# A helical minibinder against a Mucilaginibacter zinc-ribbon protein

The starting design was a 71-residue minibinder that laid its second and third helices against a zinc-ribbon domain-containing protein from Mucilaginibacter. All structures and binding effects described here were computed, not measured in a laboratory.

Target sequence: METVTPGNANYIITHYMGLLTEPEMIALKHHRHSLKLREMPDSEIRTKIYLRNQWLTDEPEILAQLEEGYVKFILNCAERILKEQPNEVFFNWCPKCGKLARTPQAKQCRFCGYDWHEQATSDSTLR

Starting design: SLLDEVKSELRSEAAEQPDPEAAKKAIRSFDNKQVQLAAAKAKAEGKLSEDDLNRLGEIIEASEEVLYEYQ

The predicted pose of the binder on its target:
Amino acid sequence: METVTPGNANYIITHYMGLLTEPEMIALKHHRHSLKLREMPDSEIRTKIYLRNQWLTDEPEILAQLEEGYVKFILNCAERILKEQPNEVFFNWCPKCGKLARTPQAKQCRFCGYDWHEQATSDSTLR
Amino acid sequence: SLLDEVKSELRSEAAEQPDPEAAKKAIRSFDNKQVQLAAAKAKAEGKLSEDDLNRLGEIIEASEEVLYEYQ
Repeated sequence: METVTPGNANYIITHYMGLLTEPEMIALKHHRHSLKLREMPDSEIRTKIYLRNQWLTDEPEILAQLEEGYVKFILNCAERILKEQPNEVFFNWCPKCGKLARTPQAKQCRFCGYDWHEQATSDSTLR
Repeated sequence: SLLDEVKSELRSEAAEQPDPEAAKKAIRSFDNKQVQLAAAKAKAEGKLSEDDLNRLGEIIEASEEVLYEYQ
């Protein structure tokens, strides 16, 4: 089992959101929309829309997932996904420097600039 | 659908921007303007209709989905 870091967890949450359980998805949306509202001091209509779309929740069992903070929450989600569905996640490591590409579909490393467009056609199974 | 149409328009506008931060700014500006317009309508007419709220909900959802792609 790979060690899950905040960066790897964020990659999974960003690109494999469909692998979240319903309680995990609701908690994620609640976190994201709560932060947005804090940035918007005159947000009465936005709050109404968020509640109406069910992007905010009062369910205590769902909110408990966030009690130790967002980073711990995404680590927990990623650990569960990798334990239960490891073949559904493709970590797109740069072949040259070993760092994680920005997306599963990237063909060039954002860190060292290495380009692997010619190699990419051989590994399409984990999307 | 209105959601898909707004997402398509926002992606096209964002792609015209010189960098990802400019793209995010354009998407946020659109999103905030839609809320502003709804607030002005609510002030002028006393409240927003269910159709107004449904449409605004789809517009805001589209903008947030496209904006998230730039995170």

The binder's Val35, Ala38 and loop residue Leu48 surrounded target Ile45. Along helix 3, Leu53, Leu56 and Ile60 covered target Ile49, while Ile60 and Glu61 met target Trp55. Polar contacts flanked this hydrophobic centre: Asp31 and Asn32 on helix 2 engaged target Arg46, Glu50 and Asn54 engaged target Arg52, and Glu64 reached target His33 and Tyr50. Throughout, residues belong to the binder unless labelled as the target's.

## Glu50Phe, Leu53Ile, Asn54Asp and Glu61Gln

The first mutant had phenylalanine in place of Glu50, isoleucine in place of Leu53 and aspartate in place of Asn54, all at target Arg52, plus glutamine in place of Glu61, at target Trp55. Introduced together, the changes were a large setback for predicted binding. No reliable complex emerged, so the cause remained open.

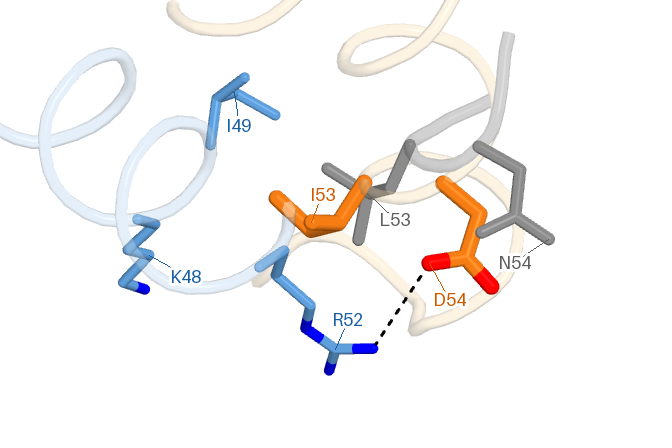
Leu53Ile and Asn54Asp, with old side chains in gray, new ones in orange, and target Lys48, Ile49 and Arg52 in blue. In every panel, a dashed line is a polar contact in that particular model; the description keeps to bonds found in a majority of the models.

## Glu50Gln, Leu53Ala and Tyr68Arg

Glutamine in place of Glu50 and alanine in place of Leu53 altered two partners of target Arg52. Arginine in place of Tyr68 replaced a ring that grazed target Thr14, Met17 and Arg32. Versus the parent sequence, meaning the best design so far, the mutant was predicted to bind worse. Gln50 and Ala53 made only glancing contacts, and Arg68 no lasting ones. Alanine was probably too short to cover target Ile49.

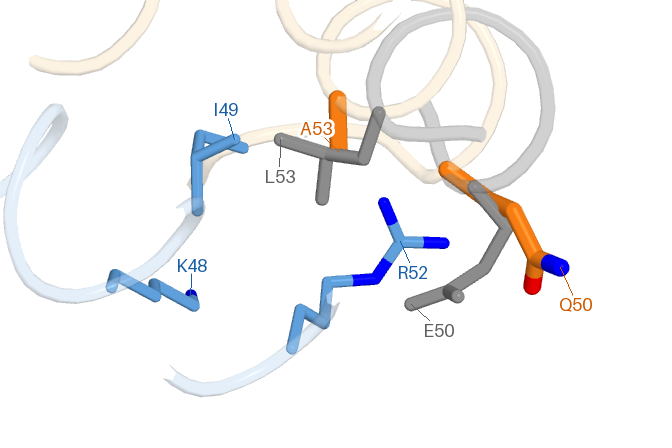
Leu53Ala and Glu50Gln beside target Lys48, Ile49 and Arg52.

## Ala39Tyr, Glu50Met, Glu64Lys and Leu67Ile

Methionine in place of Glu50 and lysine in place of Glu64 removed acids facing target Arg52 and His33, respectively. With them came tyrosine in place of Ala39, near target Ile45, and isoleucine in place of the unengaged Leu67. Modelling indicated severely impaired binding. The binder's placement was uncertain, but a more positive charge may have suited this basic surface poorly.

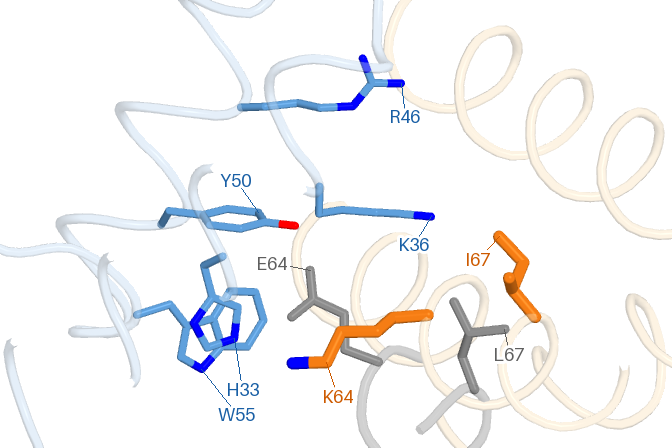
Glu64Lys and Leu67Ile with target His33, Lys36, Arg46, Tyr50 and Trp55.

## Val35Lys and Tyr68Phe

This mutant had lysine in place of Val35, which rested on target Ile45, and phenylalanine in place of the peripheral Tyr68. When these entered the parent sequence, predicted binding declined sharply. No dependable arrangement was found. A charge in the hydrophobic centre seemed a likelier cause than a missing hydroxyl at the edge.

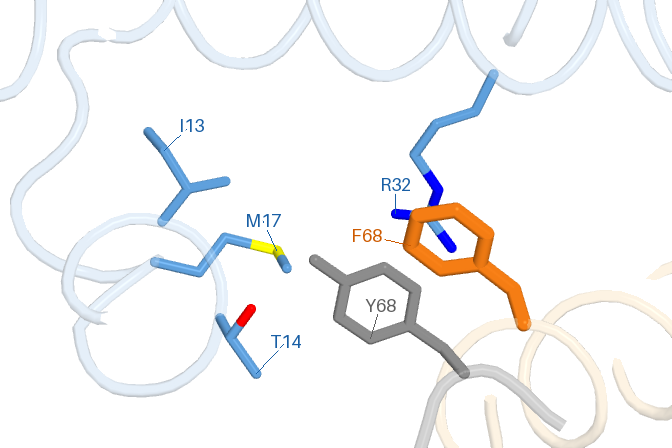
Tyr68Phe, overlaid on the parent's pose, with target Ile13, Thr14, Met17 and Arg32.

## Asn32Trp, Glu50Ala, Gly57Ile and Glu64Ser

Tryptophan in place of Asn32, alanine in place of Glu50 and serine in place of Glu64 altered partners of target Arg46, Arg52 and His33. Isoleucine in place of Gly57 added bulk near target Ile49, Asn53 and Trp55. Carrying these changes, the modelled complex appeared far less stable than the parent's. Its geometry was unresolved, though crowding by the larger side chains was plausible.

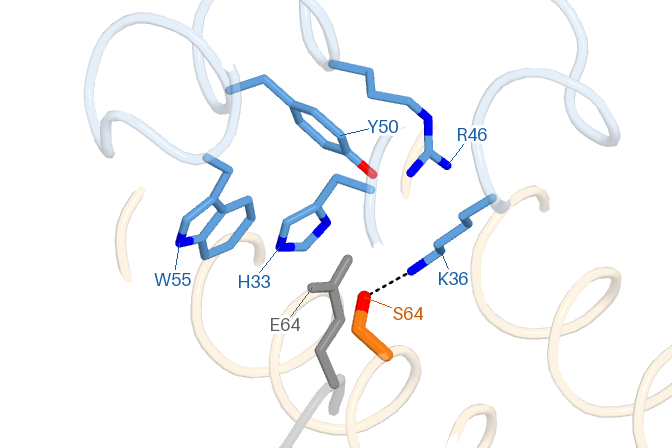
Glu64Ser with target His33, Lys36, Arg46, Tyr50 and Trp55.

## Asp31Ala, Gly57Val and Tyr68Phe

Alanine in place of Asp31 removed the acid paired with target Arg46, while valine in place of Gly57 and phenylalanine in place of Tyr68 altered light contacts. The combination was a major setback for predicted binding. There was no trustworthy structure to inspect, but either the missing charge or a branched side chain at position 57 could have contributed.

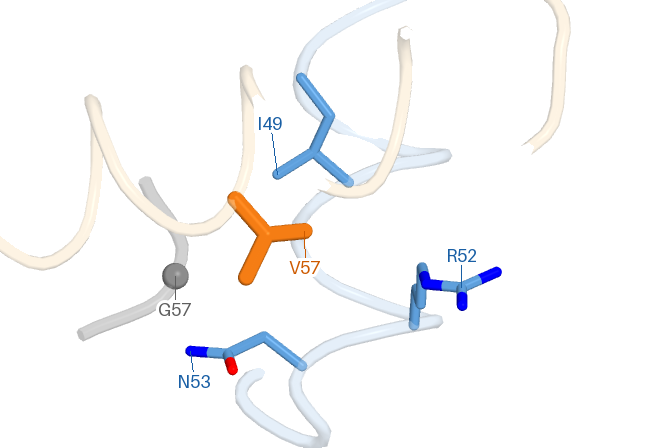
Gly57Val beside target Ile49, Arg52 and Asn53.

## Leu48Trp, Glu50Met and Tyr68Gln

Here the binder carried tryptophan in place of Leu48, which lay against target Ile45, methionine in place of Glu50, which paired with target Arg52, and glutamine in place of the outlying Tyr68. Versus the parent sequence, it was predicted to bind far worse. It found no clear position, perhaps because an indole was too large for the leucine's space.

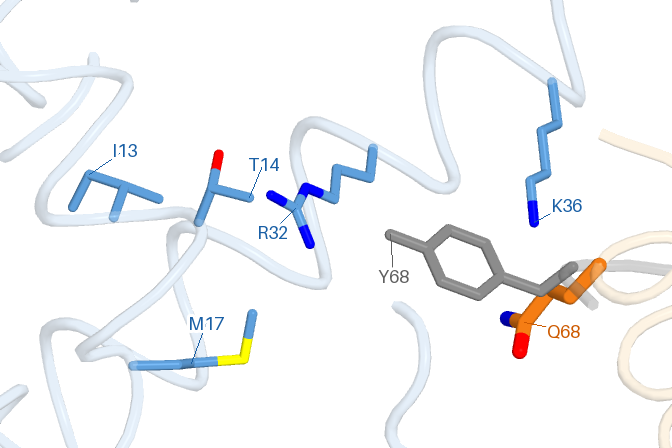
Tyr68Gln with target Ile13, Thr14, Met17, Arg32 and Lys36.

## Glu50Gln and Leu56Phe

Glutamine in place of Glu50 neutralised a partner of target Arg52, and phenylalanine in place of Leu56 enlarged a neighbour of target Ile49. The calculation showed essentially unaltered binding, and the starting design remained the parent.

Gln50 hydrogen-bonded to target Arg52 and Phe56 still covered target Ile49, suggesting that each could fill the old role. Elsewhere, gains such as a salt bridge from Asp31 to target Lys36 may have offset losses such as the bond from Glu64 to target Tyr50.

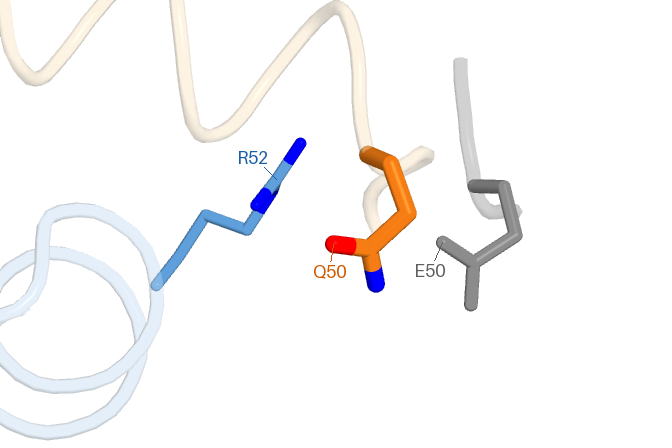
Glu50Gln beside target Arg52.

## Asp31Leu, Asn32Glu, Val35Lys and Asn54Glu

Leucine in place of Asp31 and glutamate in place of Asn32 changed both partners of target Arg46. They came with lysine in place of Val35, at target Ile45, and glutamate in place of Asn54, at target Arg52. When these were introduced, computed binding fell steeply. Contacts could not be assigned, although lysine at position 35 was again a suspect.

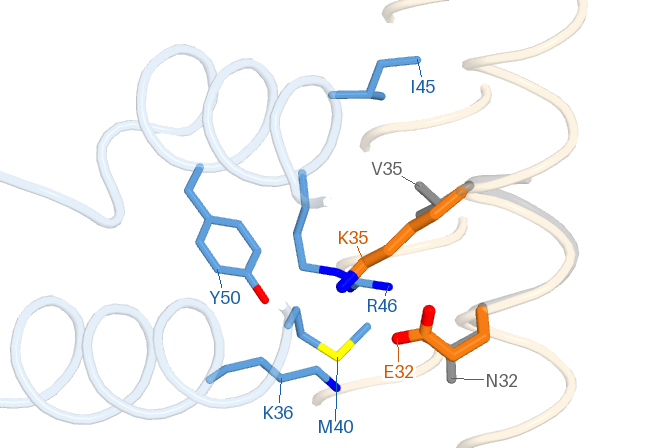
Val35Lys and Asn32Glu, overlaid on the parent's pose, with target Lys36, Met40, Ile45, Arg46 and Tyr50.

## Leu53Phe, Leu56Val, Gly57Asn and Glu64Ser

Phenylalanine in place of Leu53, valine in place of Leu56 and asparagine in place of Gly57 reshaped the surface facing target Ile49. Serine in place of Glu64 shortened the partner of target His33 and Tyr50. With these changes, the predicted complex appeared much less stable than the parent's. It had no well-defined geometry, possibly because helix 3 no longer fitted around the isoleucine.

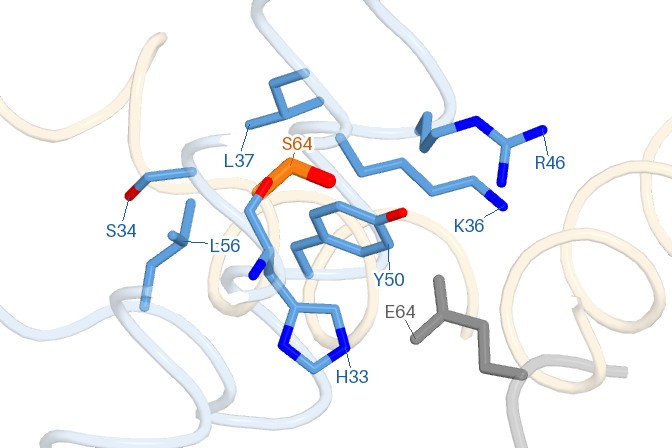
Glu64Ser, overlaid on the parent's pose, with target residues including His33, Lys36, Arg46 and Tyr50.

## Leu53Glu, Leu56Tyr and Glu61Met

Glutamate in place of Leu53 and tyrosine in place of Leu56 changed two contacts with target Ile49, and methionine in place of Glu61 changed one with target Trp55. In this binder they were a severe setback for expected binding. No convincing complex was obtained. The cost of burying a carboxylate against isoleucine offered one explanation.

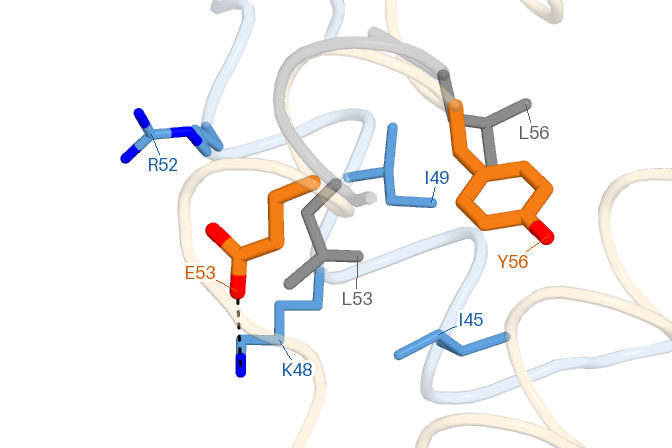
Leu53Glu and Leu56Tyr with target Ile45, Lys48, Ile49 and Arg52.

## Pro18Glu, Asp31Ala and Val35Lys

Glutamate in place of Pro18, a loop residue without lasting target contact, accompanied alanine in place of Asp31 and lysine in place of Val35, the partners of target Arg46 and Ile45. Compared with the parent sequence, the mutant was predicted to bind much more weakly. Its position was unresolved, but losing an acid and adding a base near target Arg46 probably worked against it.

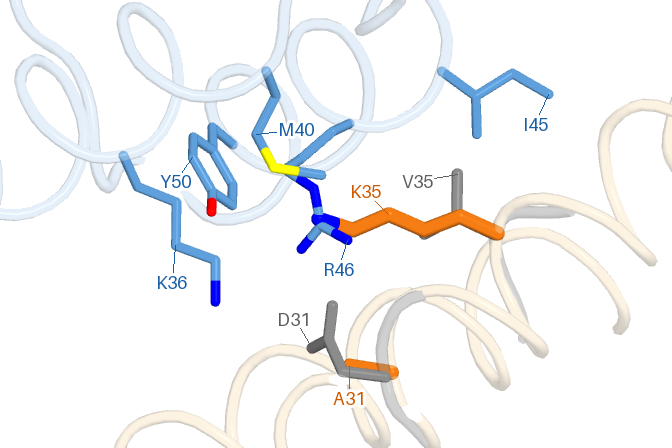
Val35Lys and Asp31Ala, overlaid on the parent's pose, with target Lys36, Met40, Ile45, Arg46 and Tyr50.

## Glu50Arg and Glu64Ala

Arginine in place of Glu50 reversed the charge facing target Arg52, and alanine in place of Glu64 removed the group bonded to target His33 and Tyr50. The model indicated roughly unchanged binding, and neither change was kept.

Both new residues only brushed the target, and Asn32 lost its bond to target Arg46. However, Arg28 now paired with target Glu39 and lay against target Met40, while Asp31 gained a salt bridge to target Lys36. The two replaced glutamates thus seemed dispensable, perhaps because helix 2 compensated.

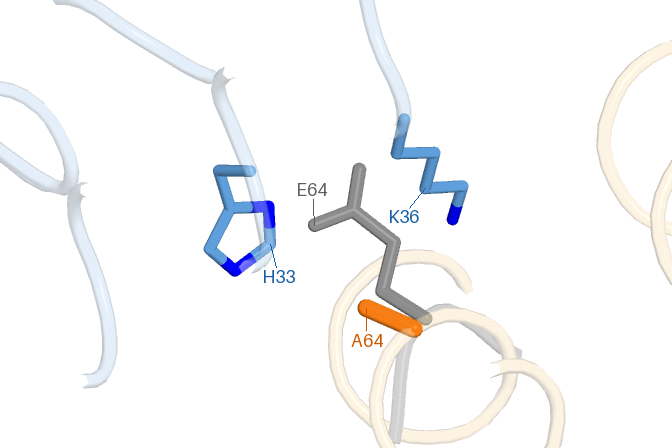
Glu64Ala, with the parent overlaid on the mutant's pose, beside target His33 and Lys36.

## Asn32Gln and Glu61Gln

Glutamine in place of Asn32 lengthened the amide bonded to target Arg46, and glutamine in place of Glu61 neutralised the side chain on target Trp55. When they entered the parent sequence, predicted binding improved, and both were carried forward.

Gln32 kept the hydrogen bond and also reached target Pro41, while Gln61 stayed against the tryptophan. The extra methylene at position 32 was a plausible source of the gain, although the changes were not separated.

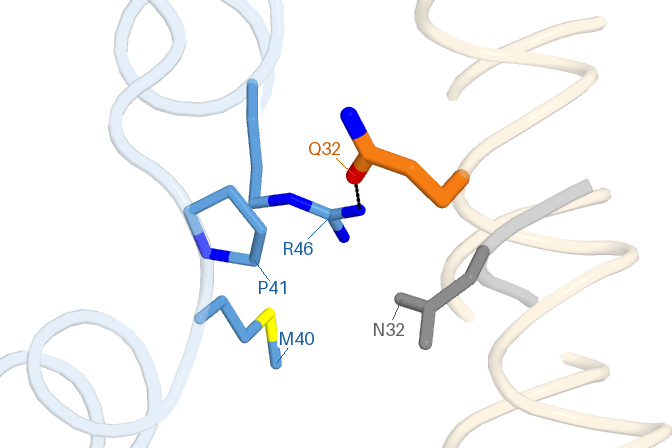
Asn32Gln beside target Met40, Pro41 and Arg46.

## Ala39Glu, Ala44Ser and Asn54Asp

This mutant had glutamate in place of Ala39, which skimmed target Ile45, serine in place of the unengaged Ala44, and aspartate in place of Asn54, which hydrogen-bonded to target Arg52. Carrying them, the modelled complex appeared more stable, and the mutant became the parent sequence.

Glu39 lay along target Ile45 and hydrogen-bonded to target Ser43, and Asp54 formed a salt bridge with target Arg52. Ser44 made no persistent contact, so the two acids were the likelier contributors.

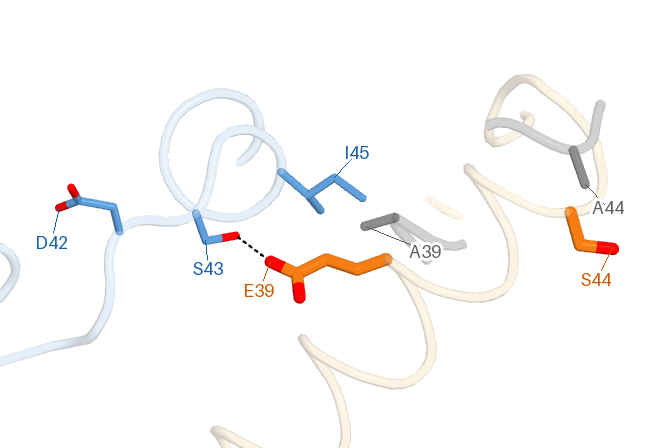
Ala39Glu and Ala44Ser with target Asp42, Ser43 and Ile45.

## Gln32Asn, Glu39Asp, Glu50Tyr and Ile60Val

Asparagine in place of Gln32, aspartate in place of Glu39 and valine in place of Ile60 shortened side chains that touched target Pro41, Ile45 and Trp55, among others. Tyrosine in place of Glu50 removed an acid at target Arg52. Together they were a large setback for predicted binding. No reliable structure resulted, but reduced reach at several sites may have loosened the fit.

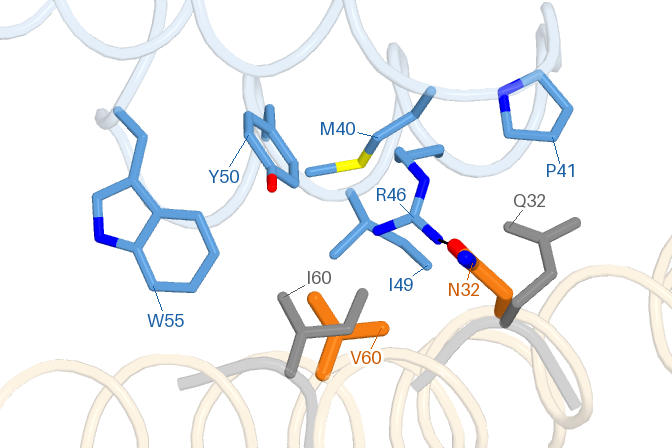
Ile60Val and Gln32Asn with target Met40, Pro41, Arg46, Ile49, Tyr50 and Trp55.

## Gln32Asn, Glu39Ala and Asp54Asn

Asparagine in place of Gln32, alanine in place of Glu39 and asparagine in place of Asp54 restored the original residues opposite target Pro41, Ser43 and Arg52. Versus the parent sequence, the mutant was predicted to bind worse, and it was set aside.

The asparagines still hydrogen-bonded to target Arg46 and Arg52, but the contacts with target Pro41 and Ser43 and the salt bridge from position 54 were gone. This supported their collective value without ranking them.

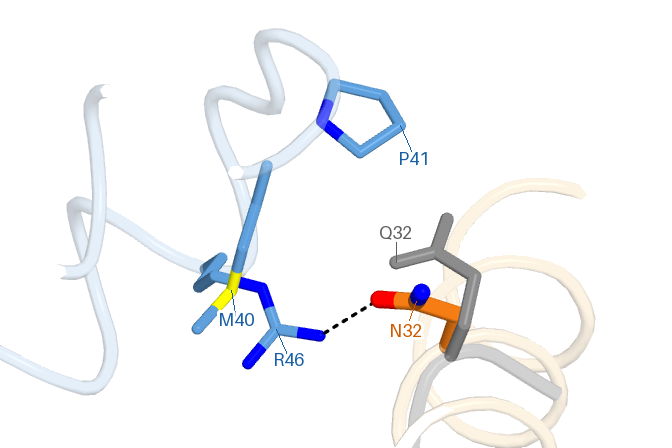
Gln32Asn beside target Met40, Pro41 and Arg46.

## Arg28Leu, Asp31Glu, Gln32Asp and Leu67Ala

Glutamate in place of Asp31 and aspartate in place of Gln32 changed both partners of target Arg46. Leucine in place of Arg28 and alanine in place of Leu67 altered positions with no consistent contact in the parent. Modelling indicated improved binding, and all four changes were kept.

The longer Glu31 bridged target Lys36 and Arg46, touched target Met40 and hydrogen-bonded to target Tyr50. Asp32 stayed against target Pro41 and formed its own salt bridge with target Arg46. Leu28 settled on target Lys36 and Met40, while Ala67 remained unengaged. Better charge pairing and packing on helix 2 probably outweighed the contacts lost by Ala38, Leu53 and Ile60 with target Ile45, Lys48 and Ile49, respectively.

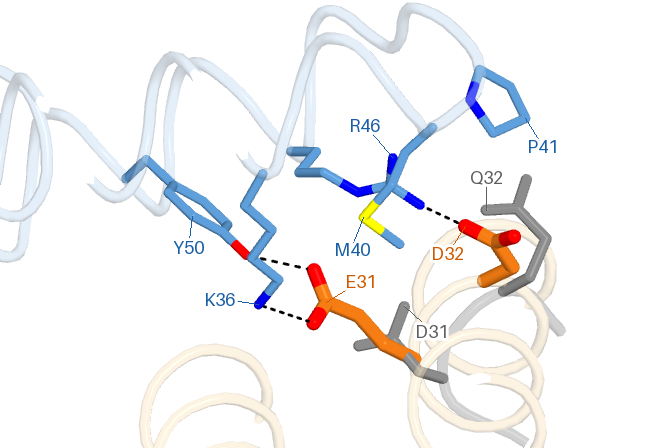
Asp31Glu and Gln32Asp with target Lys36, Met40, Pro41, Arg46 and Tyr50.

## What the target asked of a binder

That last mutant was the best design overall, with a confidently modelled interface and far better predicted binding than the start.

Final design: SLLDEVKSELRSEAAEQPDPEAAKKAILSFEDKQVQLAEAKAKSEGKLSEDDLDRLGEIIQASEEVAYEYQ

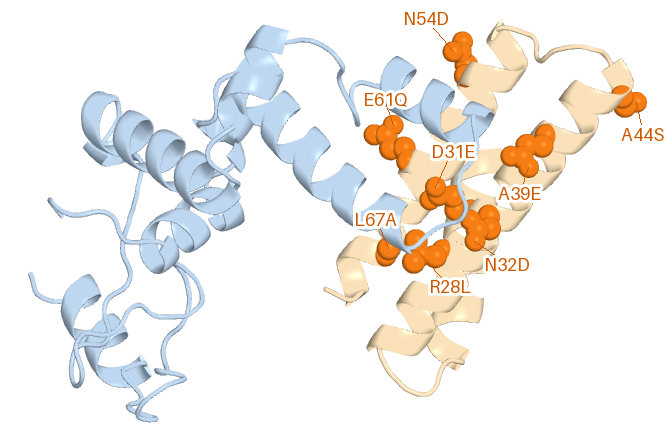
The final complex, with the target in pale blue, the binder in pale orange and side chains that differ from the start as orange spheres.

The predictions favoured a hydrophobic centre bordered by acids. In the centre, Leu48 met target Ile45, Leu53 and Leu56 covered target Ile49, Val35 lay along target Arg46, and Ile60 met target Tyr50 and Trp55, with Gln61 also on the tryptophan. Position 56 tolerated phenylalanine as well.

At the border, they favoured Glu31 and Asp32 for the target's Lys36 and Arg46 patch, Asp54 for target Arg52, a glutamate at position 39 to reach target Ser43, and leucine at position 28 for target Met40. Glu50 and Glu64 also formed salt bridges, but had seemed replaceable in the starting design.

The predictions disfavoured every mutant that put lysine at position 35, removed the acid at 31, replaced Leu53 or enlarged Gly57. Those changes always came with others, so they are best treated as risks to avoid rather than isolated causes.